Nanobody design against a bacterial cupin type-2 domain-containing protein

Target sequence: MFIFHKETTLEDLGNGVTRRILAHDGKMMAVEVNFEQGAIGPMHNHPHEQLTYVLSGEFEFTIGEEKHVVRAGDTLYKRPNIMHGCVCLKPGTLLDTFTPVREDFLKA

Starting nanobody sequence: QVQLQESGGGLVQAGGSLRLSCTASGRTDSIIIMGWFRQAPGKEREFVATVNRKGDYTDYADSVKGRFTISRDNAKNTVYLQMNSLKPEDTAVYYCAAWAYVKRDRGSAELYWGQGTQVTVSS

In silico complex, binder last:
């Protein structure tokens, strides 16, 4: 399966955050999330296991009790149900990958 | 500093409804996002719902979609959680949460919690 970026839909989540759902099938999903400076990824948790790759920019991430600044090339692992969120310090893009698929992103 | 006060918890039968309220005070102009979390005994605190400042974007945990509705009244600095079709597994302490900028430059934000309100759903 090939998913071409130009054929994906940019969804405006509000407060300086946009999202593109990328490739997803079986047990895996990739999602692009774009942040303006100061935009917040609110603290939340979910049962999905998650890897995040920082494509560009600079973010202060909180994962559980740890808080660190991360930049392009850094990766983050988020266990199922761990509380996590971020603040965008410099405009940038995250690649979020999930297992299983975030079905909630596909229906509403 | 932001203070949050929940109300509306209680005992309700399965299939019933309950409405939670959370009123914010203090530096309320710094609040960007408000939401609800819950914690059952022996379990981790879990996300329930969030709403942005405008009220035009909401997000829900899968376990509550279609049954719970979050809404916001900015004039009253209040967020609501309408809980319908309640199940025994919804039994938990429900916590209001707010994300607020610490500084005017929007370079950092802090998460503020309420004290929690008990919701008990009997079968």
């Amino acid at each position: 399966m090939f998913i071409f970026h130009k054929e994906t839909t940019l969804e405006d989540l509000g407060n300086g955050v946009t999202r593109r759902i990328l490739a997803h099938d079986g047990k895996m999903m990739a999602v692009e999330v774009n942040f303006e400076q100061g935009a917040i990824g609110p603290m939340h948790n979910h049962p999905h296991e998650q890897l995040t790759y920082v494509l560009s920019g600079e973010f202060e991430f909180t994962i559980g009790e740890e808080k660190h600044v991360v930049r392009a090339g850094d990766t983050l692992y988020k266990r199922p149900n761990i509380m996590h969120g971020c603040v965008c310090l410099k405009p940038g893009t995250l690649l979020d990958t999930f297992t299983p698929v975030r079905e909630d992103f596909l229906k509403a | 500093q932001v203070q949050l006060q929940e109300s509306g918890g209680g005992l309700v039968q399965a299939g019933g409804s309950l409405r939670l309220s959370c009123t914010a005070s203090g530096r309320t102009d710094s609040i960007i996002i408000m939401g609800w979390f819950r914690q059952a005994p022996g379990k981790e605190r879990e996300f329930v719902a969030t709403v942005n400042r405008k009220g035009d974007y909401t997000d829900y945990a899968d376990s509550v979609k279609g049954r719970f509705t979050i809404s916001r009244d900015n004039a009253k600095n209040t967020v609501y959680l309408q809980m319908n079709s309640l199940k025994p597994e919804d039994t938990a302490v429900y916590y209001c949460a707010a994300w607020a900028y610490v500084k005017r430059d929007r370079g950092s934000a802090e998460l503020y919690w309420g004290q929690g309100t008990q919701v008990t759903v009997s079968s």

The site on this cupin protein consisted mainly of strands and loops. The starting binder covered target Ile40, Pro42, Met43, His44 and Asn45 with CDR1, CDR3 and framework residues, while CDR2 reached target Leu13 and CDR3 reached target Lys67. Both chains are numbered sequentially, without an antibody numbering scheme.

All structures and outcomes were computed from models of the interface, not measured. Each trial made replacements in the baseline, the best design up to that point, and was compared with it.

1. Binder Arg53, a CDR2 residue with no lasting target contact, was changed to Met. The calculation disfavored the replacement, and the starting design remained the baseline. The variant could not be placed reliably on the target, a result that the contacts did not explain.

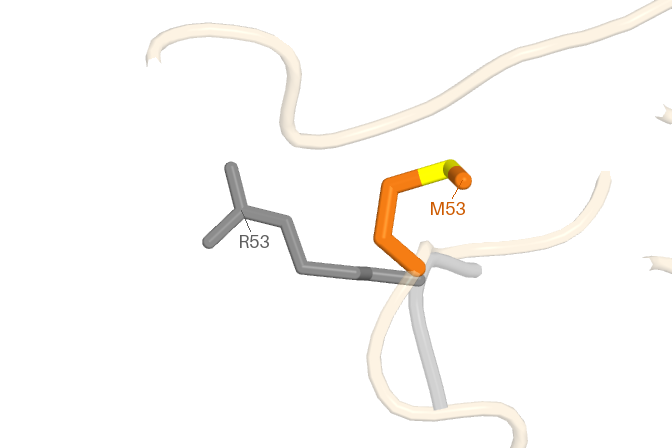
Arg53 to Met, with the old side chain gray and the new one orange; target residues, blue in other close-ups, are too distant to appear. Dashes in these pictures mark polar contacts in a single prediction; a bond that most other predictions lack is treated as absent in the text.

2. The binder replacements were Ile33 to Val in CDR1, and Trp99 to Gln and Glu110 to Asp in CDR3. Ile33 had rested against target Pro42, Trp99 had covered Ile40, Pro42 and Met43, and Glu110 had formed a salt bridge with Lys67. The modelled interaction became much stronger, and all three were carried forward. Val33 and Asp110 kept their predecessors' contacts, while Gln99 lay against target Pro42 and Met43 and hydrogen-bonded to the Met43 backbone. Binder Ser108 and Ala109 gained hydrogen bonds to target Glu60. An amide able to pair with exposed backbone may have helped, although no replacement was tested alone.

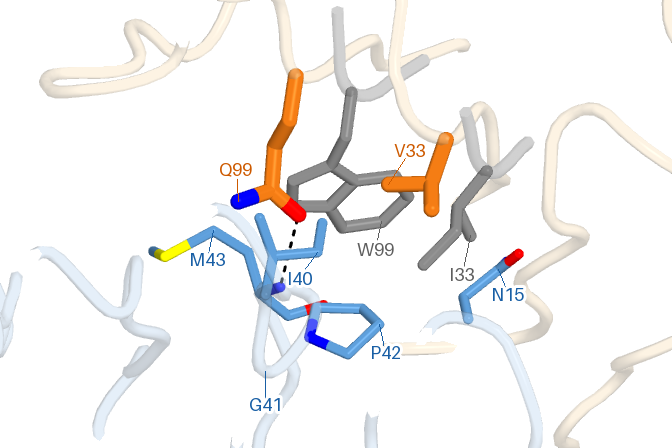
Trp99 to Gln and Ile33 to Val, beside target Ile40, Pro42 and Met43.

3. In CDR3, Gly107 was changed to Arg and Ala109 to Val. Gly107 had only grazed target Val87 and Leu89, and Ala109 had made backbone hydrogen bonds to Glu60 and Lys67. The pair was predicted to be beneficial and entered the baseline. Arg107 formed a salt bridge with target Glu58 and lay against Leu89, while Val109 kept the Lys67 bond and met Val87. Charge pairing and added nonpolar contact may both have contributed.

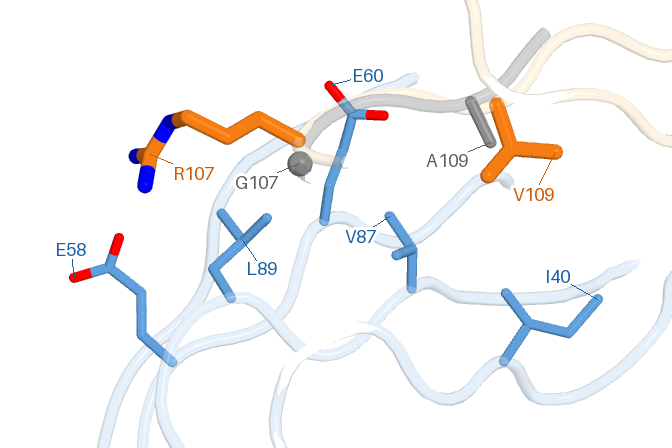
Gly107 to Arg and Ala109 to Val, with target Glu58, Glu60, Val87 and Leu89.

4. This trial changed Asp59 to Ile in CDR2, and Arg106 to Ile and Ser108 to Phe in CDR3. Asp59 had brushed target His44, Arg106 had skimmed Val87 and Leu89, and Ser108 had hydrogen-bonded to Glu60. The set was strongly disfavored by the calculation and dropped. No dependable binding arrangement emerged. Placing a bulky nonpolar ring beside target Glu60 was one possible cause, inseparable here from the removal of two charges.

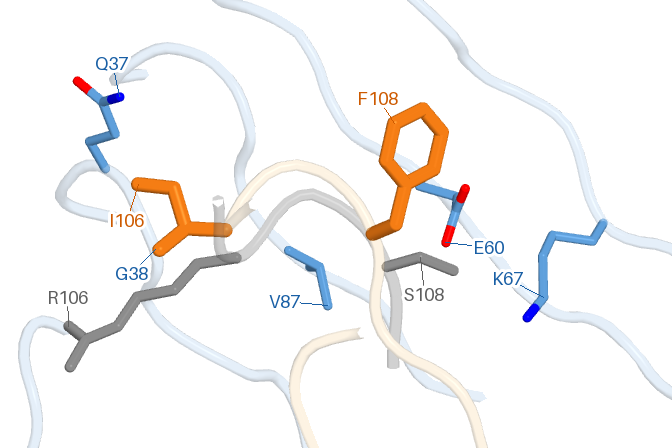
Ser108 to Phe and Arg106 to Ile, near target Glu60, Lys67 and Val87.

5. Each CDR received a replacement: Ile32 to Ala, Tyr57 to Arg and Leu111 to Ile. The old residues had contacted target Ile40, Leu13 and Met43, respectively. The modelled interface improved, making this the baseline. Arg57 stayed against target Leu13 and added a hydrogen bond to its backbone, and Ile111 remained on Met43. Ala32 and Val33 of the binder drew away from target Ile40, while binder Tyr101 and Val109 settled against it. The gain could have come from the new bond or from this repacking.

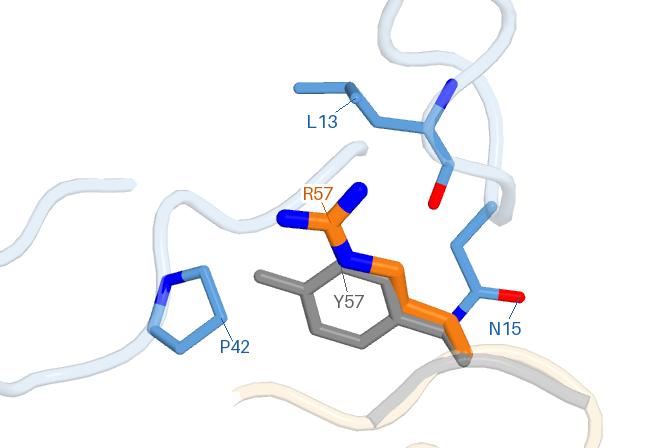
Tyr57 to Arg, with target Leu13, Asn15 and Pro42.

6. Binder Asp110, the salt-bridge partner of target Lys67, was changed to Tyr. The modelled interaction weakened, so Asp was retained. Tyr110 found no stable partner on the target, suggesting that a negative charge near the lysine was more useful than an aromatic ring.

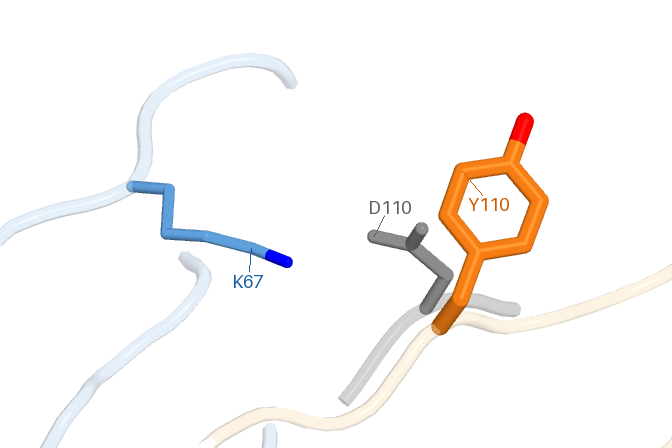
Asp110 to Tyr, beside target Lys67.

7. The binder replacements were Ser30 to Gly in CDR1, Arg53 to Trp and Gln99 to Glu. Only Gln99 had engaged the target consistently, touching Pro42 and bonding to the Met43 backbone. The combination was predicted to be highly deleterious, and the baseline stood. The model gave no trustworthy placement. Glu lacks the amide hydrogen-bond donor of Gln, which may have mattered, but an Arg53 replacement had also unsettled the complex by itself in trial 1.

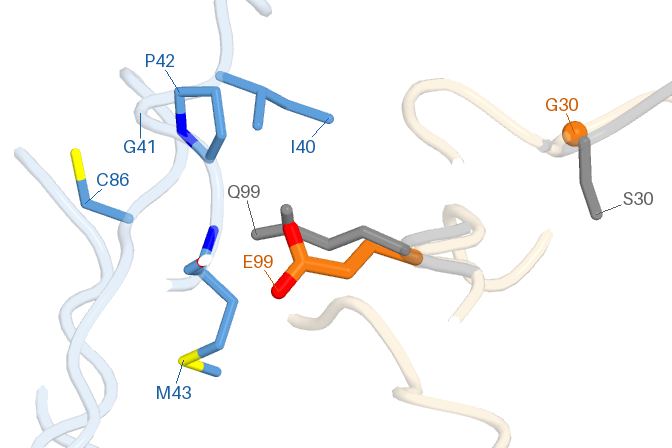
Gln99 to Glu and Ser30 to Gly, overlaid on the earlier design's pose, with target Ile40, Pro42 and Met43.

8. Asp56 in CDR2, which had no persistent contact with the target, was changed to Arg. The charge reversal was predicted to be neutral and was not kept. Arg56 likewise stayed clear of the target, which probably explained the tolerance, although neighboring binder Arg57 picked up contact with target Pro42.

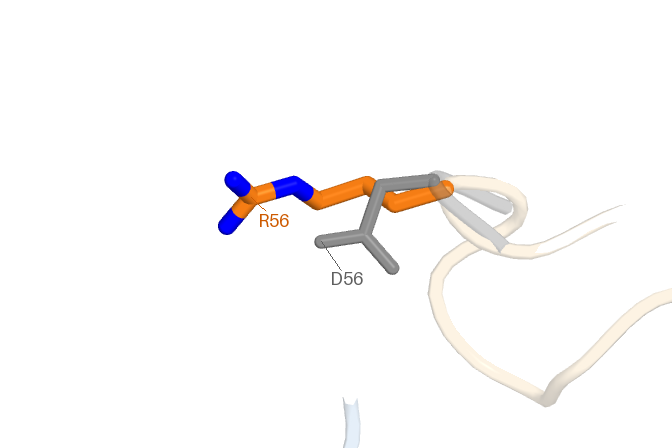
Asp56 to Arg, with no target residue near enough to be drawn.

9. Binder Val109 was changed to Leu. It had sat against target Ile40 and Val87, with backbone hydrogen bonds to Glu60 and Lys67. The calculation favored Leu, which joined the baseline. Leu109 kept both nonpolar contacts and the Lys67 bond, and its longer side chain plausibly fitted the hydrophobic patch better. Contacts also shifted elsewhere: binder Val33, Thr50 and Arg57 gained target Ile40, Pro42 and Gly14, respectively, while binder Tyr101 lost its bond to the target Gly38 backbone.

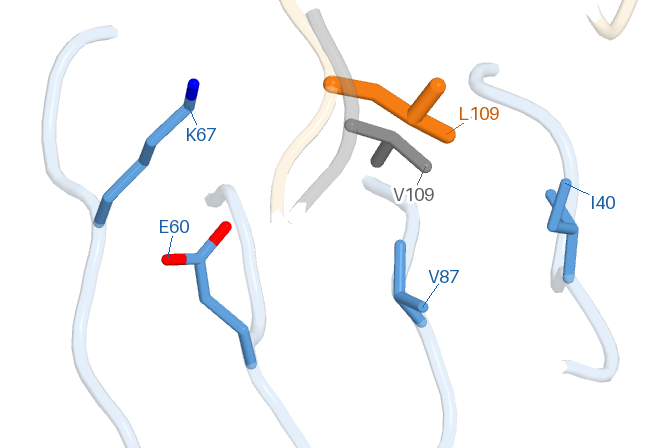
Val109 to Leu, among target Ile40, Glu60, Lys67 and Val87.

10. This trial changed binder Arg57 to Ile, Gln99 to Leu and Arg107 to Glu. Arg57 had hydrogen-bonded to the target backbone at Leu13 and Gly14, Gln99 had done so at Met43, and Arg107 had paired with Glu58. The calculation heavily disfavored the variant, which was discarded. Its position on the target was uncertain. Ile and Leu cannot form side-chain hydrogen bonds, and Glu107 would face a like charge, so any of the three could have been responsible.

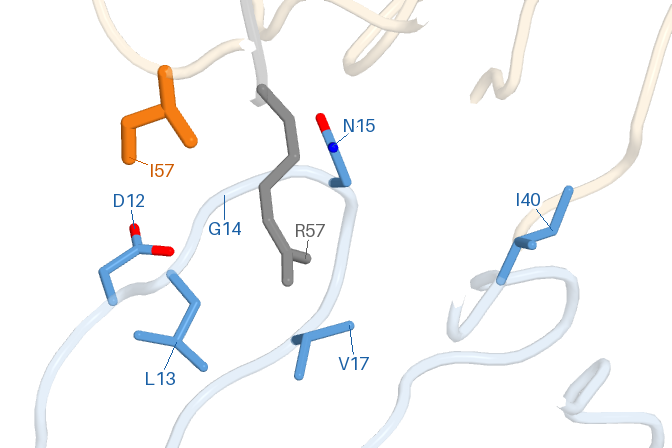
Arg57 to Ile, near target Leu13, Gly14 and Asn15.

11. Binder Arg57 and Ser108 were both changed to Trp. Arg57 had run along target Leu13, Gly14 and Asn15, and Ser108 had hydrogen-bonded to Glu60 and Lys67. The modelled interface deteriorated, and neither was adopted. Trp57 kept the bond to target Leu13 and reached Pro42 but lost the Gly14 bond. Trp108 leaned on target Glu60, Lys67 and Val69 without hydrogen bonding. The added surface apparently did not make up for the lost polar contacts.

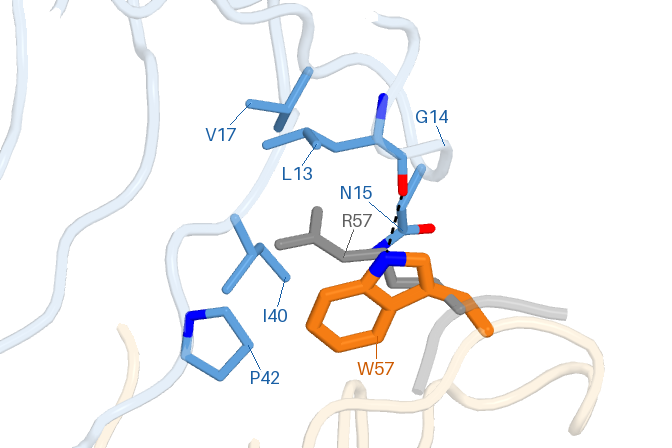
Arg57 to Trp, with target Leu13, Gly14, Asn15 and Pro42.

12. Tyr101 in CDR3, only lightly in contact with target Ile40, was changed to Glu. The modelled interaction became much weaker, and Tyr stayed. Glu101 held no regular target contact. Binder Arg107 also lost its salt bridge to target Glu58, and binder Val33 shifted from target Ile40 to Pro42. The tyrosine may therefore have supported the shape of CDR3 despite its small direct role.

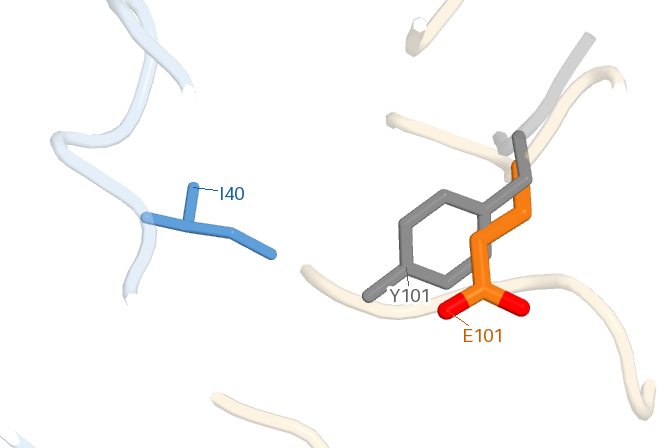
Tyr101 to Glu, beside target Ile40.

13. The binder replacements were Arg57 to Phe, Leu109 to Ile and Asp110 to Leu. On the target, Arg57 had bonded to Leu13 and Gly14, Leu109 had covered Ile40 and Val87, and Asp110 had paired with Lys67. Predicted to be deleterious, the set was left out. Ile109 preserved the contacts of Leu, but Phe57 merely rested on target Leu13, and Leu110 scarcely reached Lys67. Losing the hydrogen bonds and the acidic group was a likely cost.

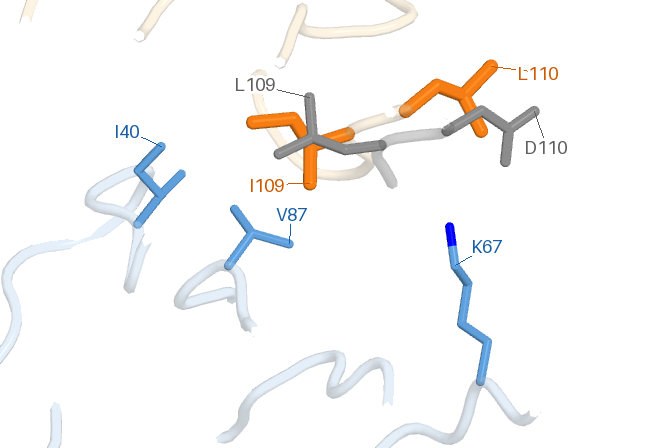
Leu109 to Ile and Asp110 to Leu, with target Ile40, Lys67 and Val87.

14. Binder Gln99, which had lain against target Met43 and bonded to its backbone, was changed to Val. This single replacement was strongly disfavored by the calculation, leaving the baseline unchanged. No well-defined complex was predicted. A short, branched, nonpolar side chain could not supply that hydrogen bond, supporting the inference that the reach and amide of Gln mattered.

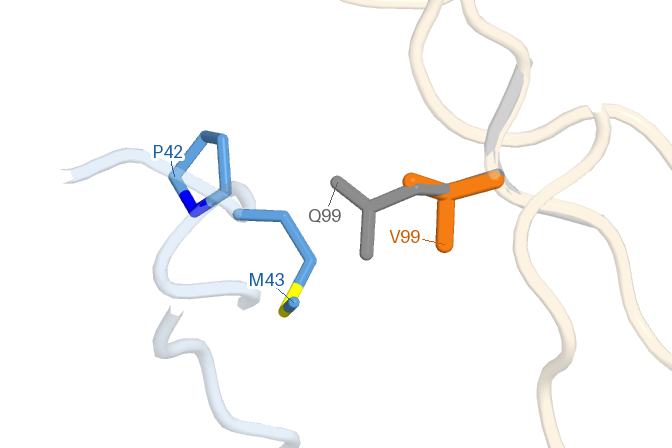
Gln99 to Val, overlaid on the earlier design's pose, with target Pro42 and Met43.

15. Binder Ser108, hydrogen-bonded to target Glu60 and Lys67, was changed to Gln. The modelled interaction got weaker, and Ser was kept. Gln108 touched both residues but bonded to neither. Polarity alone seemed insufficient, with the short serine probably holding its hydroxyl at a more suitable distance.

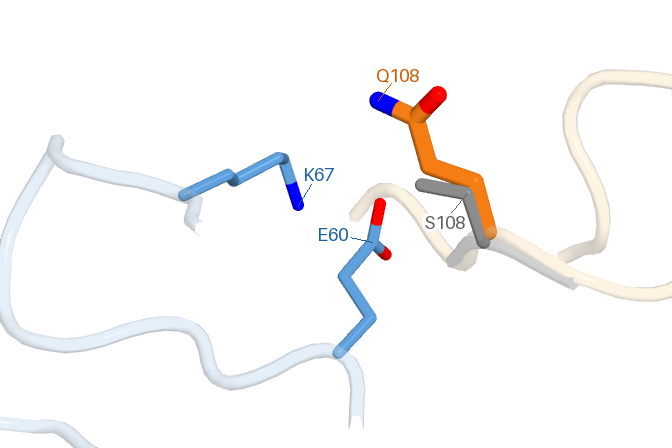
Ser108 to Gln, beside target Glu60 and Lys67.

16. In CDR3, Leu109 was changed to Ile and Asp110 to Glu. Leu109 had contacted target Ile40, Val87 and Lys67, and Asp110 had formed the Lys67 salt bridge. The modelled interface deteriorated sharply, and the pair was rejected. Both new residues kept those contacts, so the local chemistry did not explain the result. A wider shift was possible: binder Thr50 lost target Pro42, binder Arg57 lost packing against target Gly14 and Asn15, and binder Asp62 approached the like-charged target Asp104.

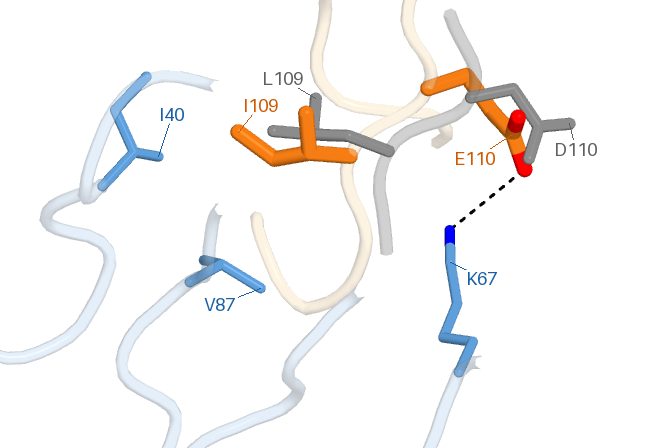
Leu109 to Ile and Asp110 to Glu, with target Ile40, Lys67 and Val87.

17. This trial changed binder Tyr101 to Arg and Ser108 to Gly. Tyr101 had grazed target Ile40, while Ser108 had bonded to Glu60 and Lys67. The predicted effect was strongly deleterious, so the baseline held. Arg101 made only glancing contact with target Val87, as did Gly108 with Glu60 and Val87. Removing the hydroxyl eliminated its hydrogen bonds, and either replacement might also have loosened the loop.

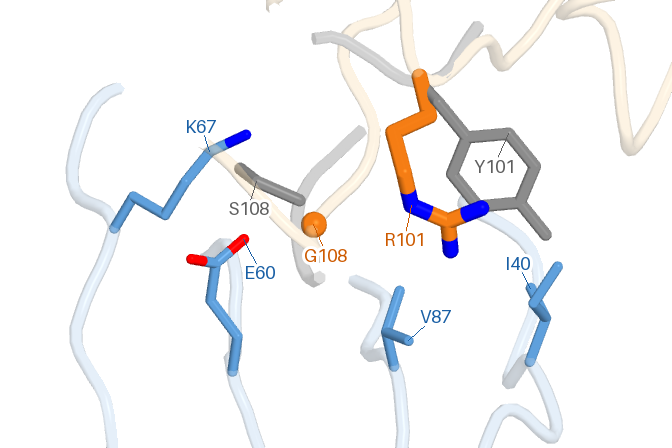
Ser108 to Gly and Tyr101 to Arg, near target Ile40, Glu60, Lys67 and Val87.

18. Binder Arg57 was changed to Tyr and Asp110 to Glu, restoring two starting residues. Arg57 had bonded to the backbone of target Leu13 and Gly14, and Asp110 had paired with Lys67. The modelled interaction was about as strong as before, and the baseline was retained. Tyr57 spread over target Leu13, Gly14, Asn15 and Pro42 without those bonds, while Glu110 hardly contacted Lys67. Broader packing may have offset the lost polar contacts, with a negative charge still near the lysine.

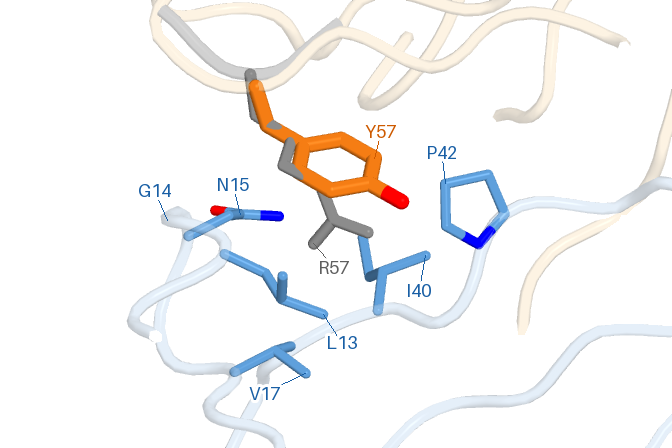
Arg57 to Tyr, with target Leu13, Gly14, Asn15 and Pro42.

19. The binder replacements were Arg57 to Trp and Leu109 to Ile. Arg57 had lined target Leu13 through Asn15, and Leu109 had sat on Ile40 and Val87. The calculation disfavored the pair, and it was not carried forward. Trp57 bonded to the target Leu13 backbone and met Pro42 but gave up Gly14 and Asn15. Ile109 kept its nonpolar partners, while binder Ser108 lost its bond to target Lys67. Both replacements had appeared in other disfavored combinations, but neither was tested alone.

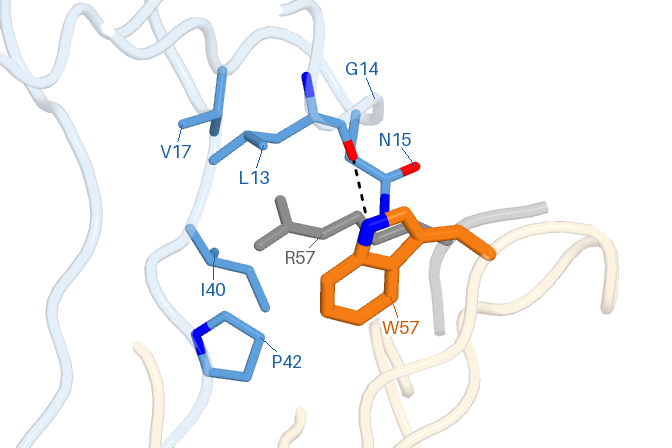
Arg57 to Trp, near target Leu13, Gly14, Asn15 and Pro42.

The best design overall came from trial 9 and was strongly favored over the start by the calculation, with a confidently predicted interface. It carried Ala32, Val33, Arg57, Gln99, Arg107, Leu109, Asp110 and Ile111.

Final nanobody sequence: QVQLQESGGGLVQAGGSLRLSCTASGRTDSIAVMGWFRQAPGKEREFVATVNRKGDRTDYADSVKGRFTISRDNAKNTVYLQMNSLKPEDTAVYYCAAQAYVKRDRRSLDIYWGQGTQVTVSS

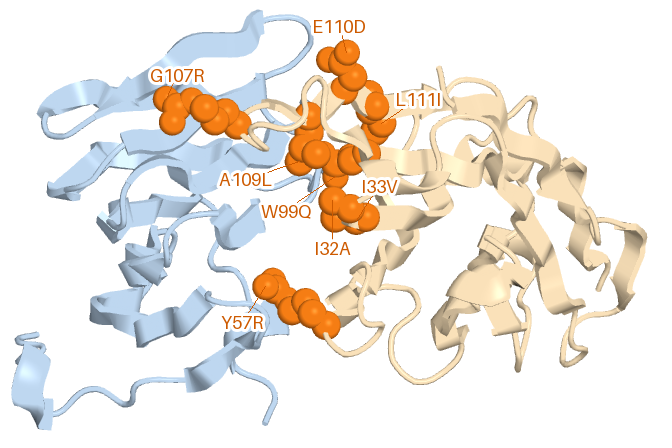
The whole final complex, with the target pale blue, the binder pale orange and side chains that differ from the start as orange spheres.

The predictions favored a CDR3 that matched both the charged and the nonpolar residues of the target strands. Binder Arg107 supplied a positive charge for target Glu58, Ser108 a small hydroxyl for Glu60 and Lys67, and Asp110 a negative charge near Lys67. At binder position 109, Leu was preferred to Val against target Ile40 and Val87. On the target loop, Met43 received a backbone hydrogen bond from binder Gln99 and nonpolar contact from Ile111. Binder position 57 suited a side chain covering target Leu13 through Asn15, either Arg or, in one combination, Tyr.

The framework, which was never varied, completed the modelled interface. Its aromatic Phe37, Phe47 and Trp113 covered target His44 and Met83, and its Glu44 and Asp62 paired with target Arg79 and Lys107.

As single binder replacements, the predictions argued against Val99, Gln108 and Tyr110, and also against Met53 and Glu101, even though those two positions had little or no direct contact. Every combination containing Ile109, or an aromatic residue or Gly at 108, was disfavored too. Overall, they favored added nonpolar contact where the polar pairings at binder positions 99, 107 and 108 were preserved and position 110 stayed acidic.